Mutating a minibinder against a sensory transduction regulator

The target is a sensory transduction regulator, or possibly one domain of it.

Target sequence: MSIDPSSIPSFGLPQPPQGGTPAGPPPVIVPNQDLVAQLLDQMQLKHVVDEEGDLTAPWENFRVYYMFRGDQKELFAVRAFYDRAFTSEQKPEVLAMIDEWNRETLWPKVYTHTHDGVIRLIGESQMIVGGGVNPDFFVGTTANWTEAAVGFERWMAERLDGTAEEADGEAAAAEEKPADES

Starting minibinder: RRSPEEAKDNTELFEWLEEGLEEGDFEELAEYIASQGDNAAVKEFQYNYLRRLAEESGDEELRRSFEEFRETLIRVAEERGDPASRELLERIR

Modelled complex:
Amino acid sequence: MSIDPSSIPSFGLPQPPQGGTPAGPPPVIVPNQDLVAQLLDQMQLKHVVDEEGDLTAPWENFRVYYMFRGDQKELFAVRAFYDRAFTSEQKPEVLAMIDEWNRETLWPKVYTHTHDGVIRLIGESQMIVGGGVNPDFFVGTTANWTEAAVGFERWMAERLDGTAEEADGEAAAAEEKPADES
Amino acid sequence: RRSPEEAKDNTELFEWLEEGLEEGDFEELAEYIASQGDNAAVKEFQYNYLRRLAEESGDEELRRSFEEFRETLIRVAEERGDPASRELLERIR
Repeated sequence: MSIDPSSIPSFGLPQPPQGGTPAGPPPVIVPNQDLVAQLLDQMQLKHVVDEEGDLTAPWENFRVYYMFRGDQKELFAVRAFYDRAFTSEQKPEVLAMIDEWNRETLWPKVYTHTHDGVIRLIGESQMIVGGGVNPDFFVGTTANWTEAAVGFERWMAERLDGTAEEADGEAAAAEEKPADES
Repeated sequence: RRSPEEAKDNTELFEWLEEGLEEGDFEELAEYIASQGDNAAVKEFQYNYLRRLAEESGDEELRRSFEEFRETLIRVAEERGDPASRELLERIR
């Protein structure tokens, strides 16, 4: 089994820096929490390691966790926990709302979590990293998934805080979707 | 206006970015974004936040401010000339 060098940055898998050095495959890394913390520092995002040892970045109305899961920490997940609470009576409307999001966007996937009768939403994006990833790809993906998590909260807030406008154009919003952008 | 380090959370941090765009502090904002890390995707992260904010706002003045900021960032990235800045230029031009 071989990998076509032209299908990866220029001339193959991980390679040394360009210039007089013979080409090899581009370097790969197996990322970990310390690398993500350094990335968040470079992105100027405030973050903490909580008492459970999990890395999180706080926003006013949600938090984003950066987690490595699996027996060998091979699954990287960016998981947002949204503060907005819903009652069980609201569940059909919430499910319809997040189905629309999931159908129209790539990230994050959004699902409900119910605890003590209170429904909250979780947005999640995942990839397998145990075999190594290109560092620039990992940085870009993590940044994109972070922005996607921010995007869902903004999208949700606009829908729910706009409910007072339903007399003007109710239901039509479900038929008019913006282009998928990220 | 205050510094990004004084924000209590990431919402306030991103409000600081928006304020820079609204107040026309394009050189300061471009220098800040261009100085982020040594990877184009890191530099592009805050740029994309501002771009999307301007595009989604419906505010024509903010869109014009974003375009002027974008031109400033291009110039600042060209002056820096490092590999990450050159890649950023390919993404935002």

Every structure and binding outcome described here is a computational prediction, not a measurement.

1. The mutation Asp38→Arg, in a binder loop, weakens the modelled interaction relative to the starting design, which serves as the reference. Aspartate only grazes target Gln42, and the arginine variant cannot be placed reliably on the target. The longer side chain or the reversed charge may be responsible, but so faint an original contact explains little.

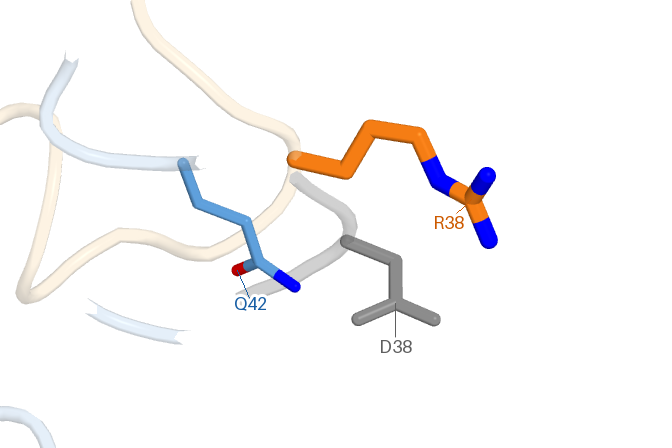
Binder Asp38→Arg beside target Gln42, with the old side chain in gray, the new one in orange and the target in blue. Each close-up shows one of several predicted models, with close polar atoms joined by dashes; the text counts only contacts that most of the models share.

2. With Asn10→Trp, in the binder's first helix, the predicted interaction gets weaker. Asparagine rests against target Leu45, Lys46 and Trp59 and forms hydrogen bonds to the backbone of Lys46 and Pro58. The variant's binding geometry is uncertain, but a bulky indole probably cannot reproduce the bonds of a small amide.

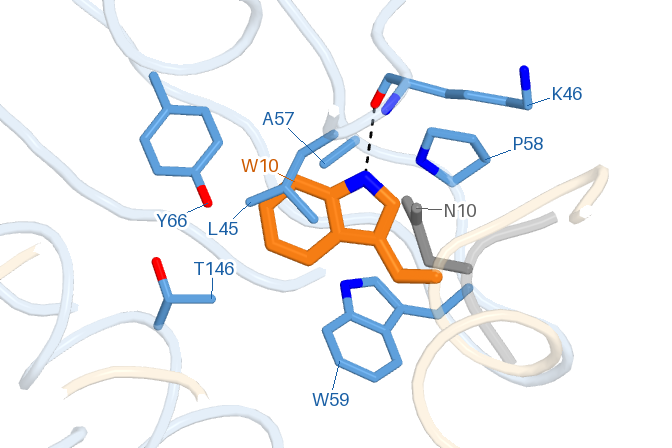
Binder Asn10→Trp with target Leu45, Lys46, Pro58 and Trp59.

3. Asp38→Asn leaves the modelled interaction about the same, and the reference keeps aspartate. Either side chain just brushes target Gln42, while elsewhere binder Arg52 is no longer close to the like charge of target Arg154. The negative charge at this loop position appears dispensable when size and shape are preserved.

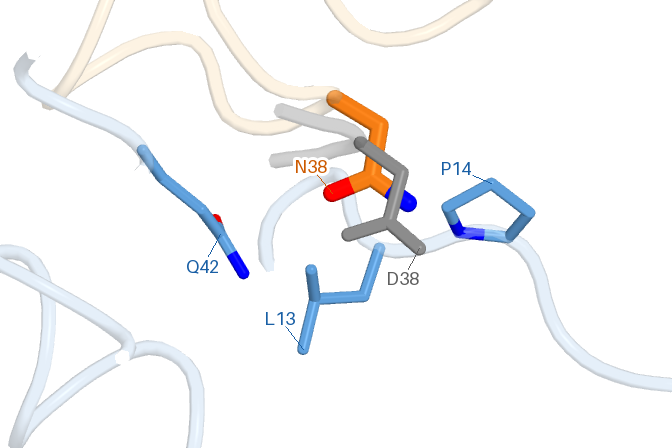
Binder Asp38→Asn with target Leu13, Pro14 and Gln42.

4. In the binder's third helix, Val42→Arg makes the computed interaction weaker. Valine sits against Gln42 and Met43 on a target helix, whereas the arginine variant has no dependable placement. A compact nonpolar group suits a methionine neighbour, and a long, charged one is likely harder to accommodate.

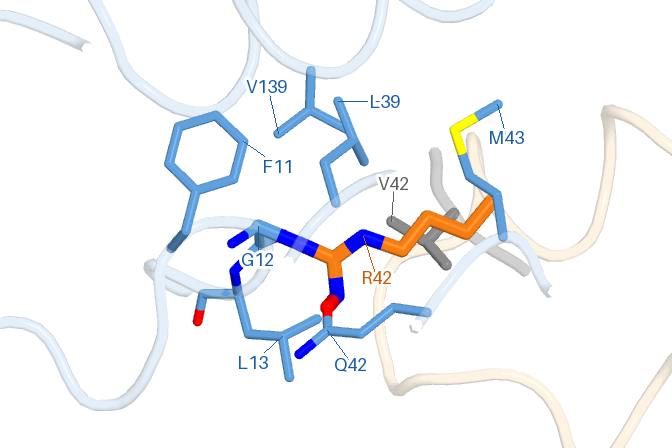
Binder Val42→Arg with target Leu39, Gln42, Met43 and Val139.

5. Phe45→Asp, also in the third helix, gives a much weaker modelled interaction. The phenyl ring spans target Met43, Leu45, Ala143, Thr146 and Glu147, bridging two stretches of the chain. No trustworthy complex emerges with aspartate, which presumably gives up that broad packing and brings a carboxylate to a largely nonpolar patch beside Glu147.

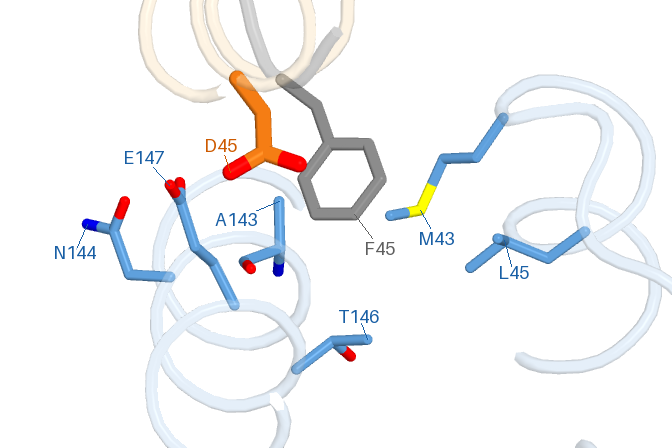
Binder Phe45→Asp, laid onto the reference pose, with target Met43, Leu45, Ala143, Thr146 and Glu147.

6. The predicted interaction is essentially unchanged by Arg52→Ile in the third helix, so the mutation is not kept. Arginine forms a salt bridge with target Glu147 but also lies near the positive charge of target Arg154, and isoleucine scarcely reaches either. Losing an attraction and a repulsion together may roughly cancel.

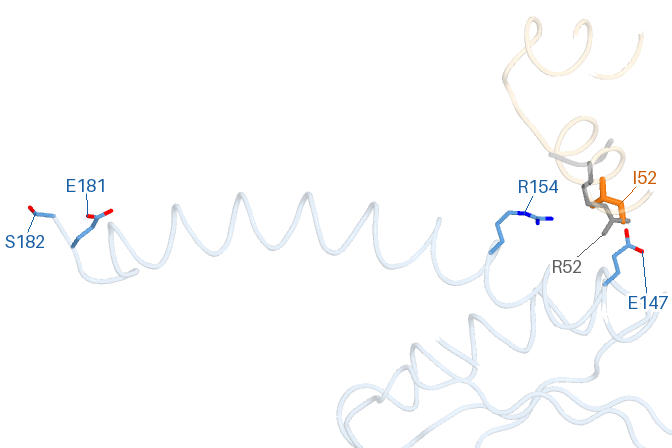
Binder Arg52→Ile with target Glu147 and Arg154.

7. Ala41→Glu, early in the third helix, weakens the computed interaction. Alanine makes only glancing contact with target Gly140 and Ala143, and how the variant would sit is unresolved. A position facing a target helix may have room for a methyl group but not for a longer side chain that needs to stay hydrated.

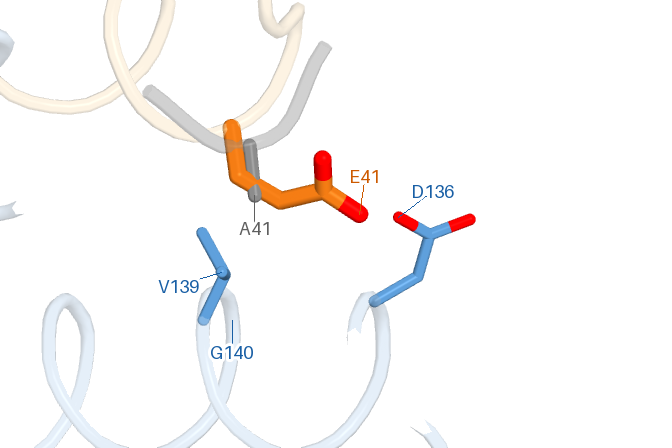
Binder Ala41→Glu with target Asp136, Val139 and Gly140.

8. Asn10→Gln in the first helix produces a weaker modelled interaction. Glutamine retains the amide that asparagine offers to the backbone of target Lys46 and Pro58, yet the variant has no well-defined bound arrangement. One extra methylene plausibly carries the amide out of register, suggesting that reach matters as well as functional group.

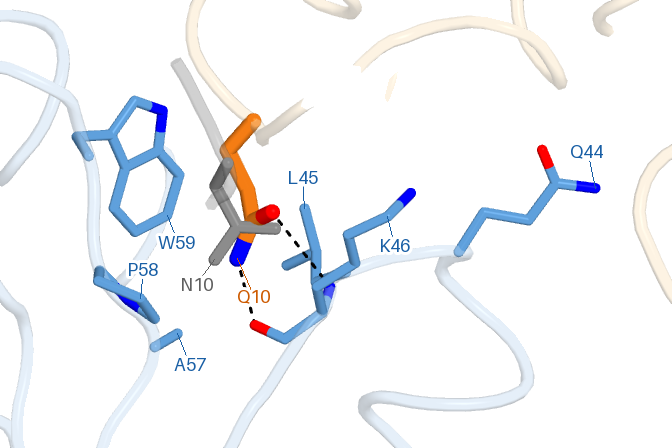
Binder Asn10→Gln with target Leu45, Lys46, Pro58 and Trp59.

9. After Leu13→Tyr in the first helix, the predicted interaction stays about level, and leucine is retained. Tyrosine packs against target Gln44 and Leu45, which leucine only skims, but the binder also shifts on the target. That adjustment may offset whatever the added packing provides.

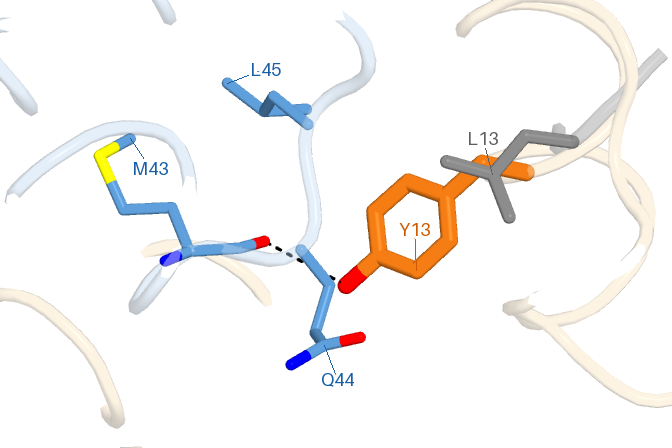
Binder Leu13→Tyr with target Met43, Gln44 and Leu45.

10. Asn10→Met makes the modelled interaction far weaker. The variant cannot be positioned with confidence, and its thioether has no way to donate hydrogen bonds to the backbone of target Lys46 and Pro58. Taken with tryptophan and glutamine, methionine suggests that this site needs both the polarity and the short length of asparagine.

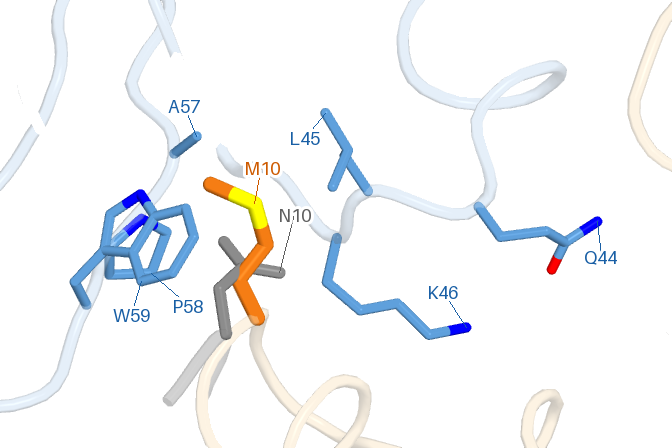
Binder Asn10→Met with target Leu45, Lys46, Pro58 and Trp59.

11. With Gln46→Tyr in the third helix, the computed interaction gets stronger, and this variant replaces the starting design as the reference. Glutamine hardly meets target Met43, whereas tyrosine forms a hydrogen bond to its backbone. Elsewhere, binder Asp9 gains packing against target Pro58 and Glu60, and binder Arg52 is no longer near target Arg154. Binder Gln36 and Phe45 lose their packing with target Gln44 and Leu45, respectively. A rigid ring holding its hydroxyl within reach of the backbone probably helps, though the other adjustments may contribute.

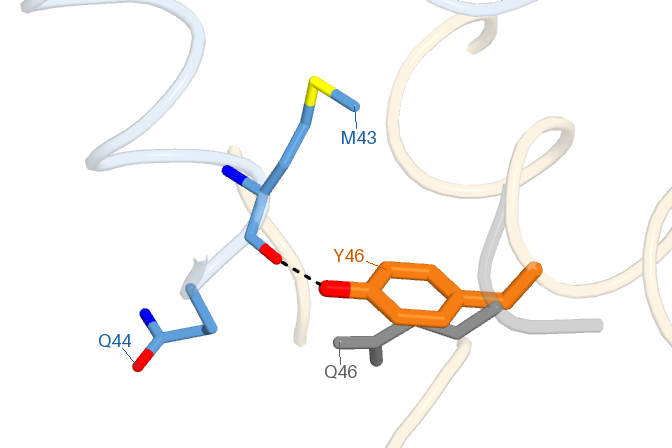
Binder Gln46→Tyr with target Met43 and Gln44.

12. At the neighbouring position, Phe45→Tyr greatly weakens the predicted interaction. In the reference, phenylalanine lies against target Met43, Ala143, Thr146 and Glu147, while the tyrosine variant yields no reliable arrangement. The only addition is a hydroxyl, which may crowd the site or be costly to bury.

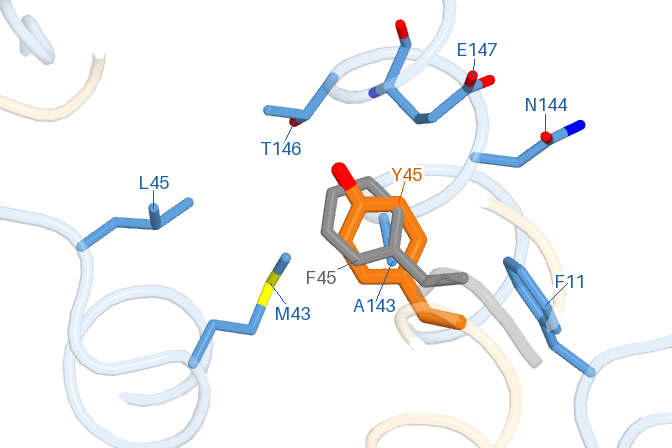
Binder Phe45→Tyr with target Met43, Leu45, Ala143, Thr146 and Glu147.

13. Asn39→Glu, in the loop before the third helix, strengthens the modelled interaction and joins Tyr46 in the reference. Before this step, asparagine has only marginal contact with target Gln42, Asp136 and Val139. Glutamate lies near the like charge of Asp136, so its own contact does not explain the gain. The benefit may be indirect: binder Leu13, Phe45 and Asn48 gain packing against target Gln44, Leu45 and Glu147, respectively, while binder Asp9 loses its packing with target Pro58, Trp59 and Glu60.

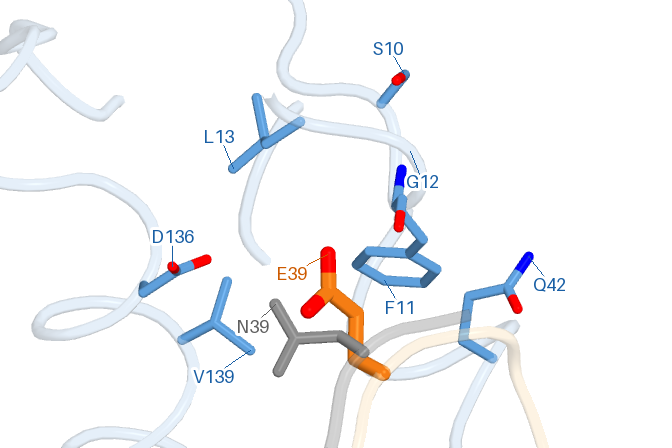
Binder Asn39→Glu with target Gln42, Asp136 and Val139.

14. In the first helix, Phe14→Leu leaves the computed interaction weaker, and the reference stands. Phenylalanine contacts a hydrophobic cluster of target Leu45, Trp59 and Val150, of which leucine keeps only Trp59. The branched side chain may fit this surface less well, although lost contacts alone do not establish the cause.

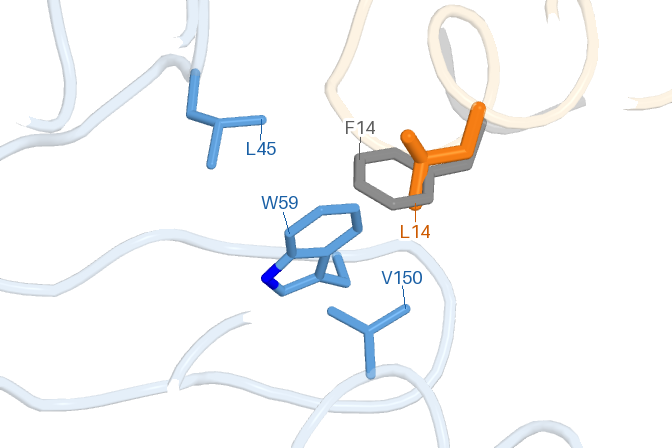
Binder Phe14→Leu with target Leu45, Trp59 and Val150.

15. Phe45→Tyr, now in the reference carrying Glu39, again makes the predicted interaction much weaker. Tyrosine stays against target Met43, Ala143 and Glu147 but loses Leu45 and Thr146, and binder Leu13 and Asn48 lose their packing too. New hydrogen bonds link binder Ala7, Asn10 and Tyr49 to target Lys46, Pro58 and Arg154, respectively, yet evidently do not compensate. The same outcome in two backgrounds suggests that the site tolerates the hydroxyl poorly.

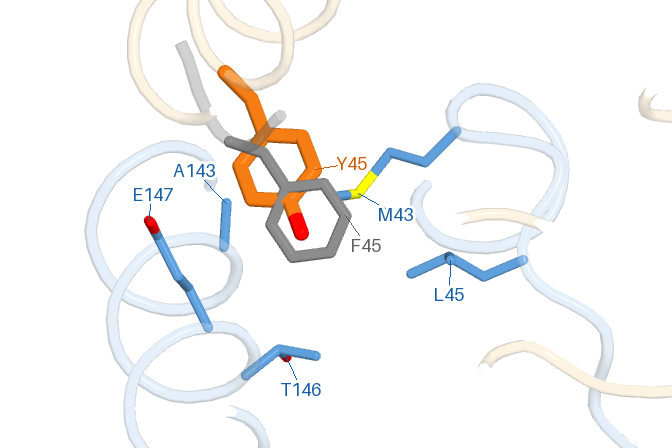
Binder Phe45→Tyr with target Met43, Leu45, Ala143, Thr146 and Glu147.

16. Phe14→Met gives a stronger modelled interaction and is carried into the reference. Like leucine, methionine keeps target Trp59 and loses Leu45 and Val150, so these contacts do not explain the opposite outcomes. Elsewhere, binder Tyr46 gains packing against target Met43, and binder Phe45 loses it with target Ala143. A flexible, unbranched side chain may let the interface settle in a way that neither phenylalanine nor leucine allows.

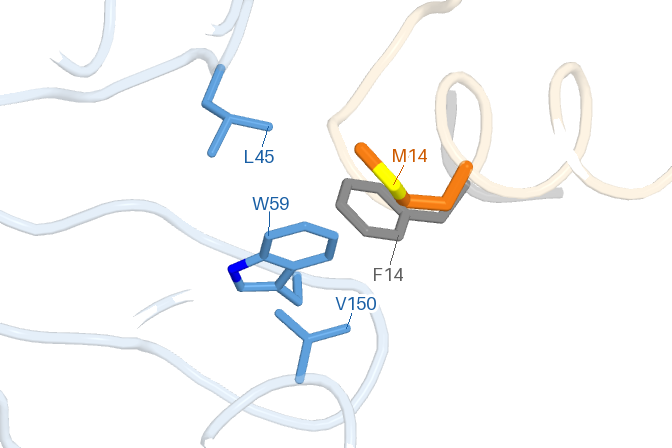
Binder Phe14→Met with target Leu45, Trp59 and Val150.

The best design overall combines Phe14→Met, Asn39→Glu and Gln46→Tyr. Its modelled interaction is far stronger than that of the starting design, and its interface is predicted with confidence.

Final minibinder: RRSPEEAKDNTELMEWLEEGLEEGDFEELAEYIASQGDEAAVKEFYYNYLRRLAEESGDEELRRSFEEFRETLIRVAEERGDPASRELLERIR

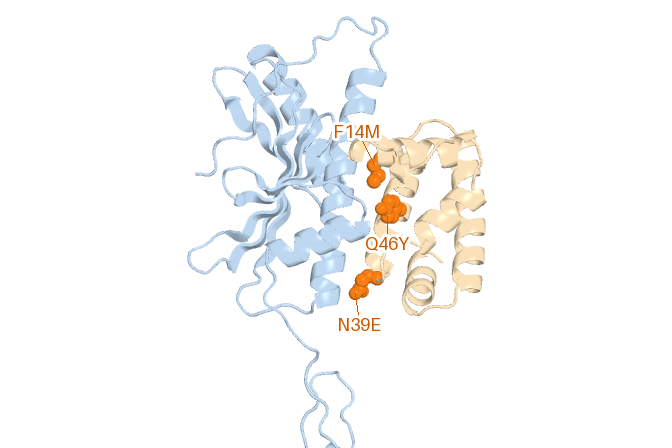
The final complex, with the target in pale blue, the binder in pale orange and the side chains that differ from the start as orange spheres.

Against this target, the predictions favor an interface anchored by two binder residues. Position 10 calls for asparagine, whose short amide bonds to the backbone of target Lys46 and Pro58. Position 45 calls for phenylalanine, whose nonpolar ring lies across target Met43, Leu45, Thr146 and Glu147.

Around these anchors, the predictions favor a compact valine at binder position 42, a tyrosine at 46 that both packs and hydrogen bonds with target Met43, and a flexible methionine at 14 against target Trp59. Glutamate is preferred to asparagine at binder position 39, for reasons that remain unclear. Binder positions 13 and 52 appear more permissive, since neither added packing at the first nor a lost salt bridge at the second makes much difference.

The binder mutations to avoid, according to the predictions, are longer side chains at 10, a charge or hydroxyl at 45, leucine at 14, arginine at 38 or 42, and glutamate at 41. At the two anchors, even one extra methylene or hydroxyl is enough to weaken the modelled interaction.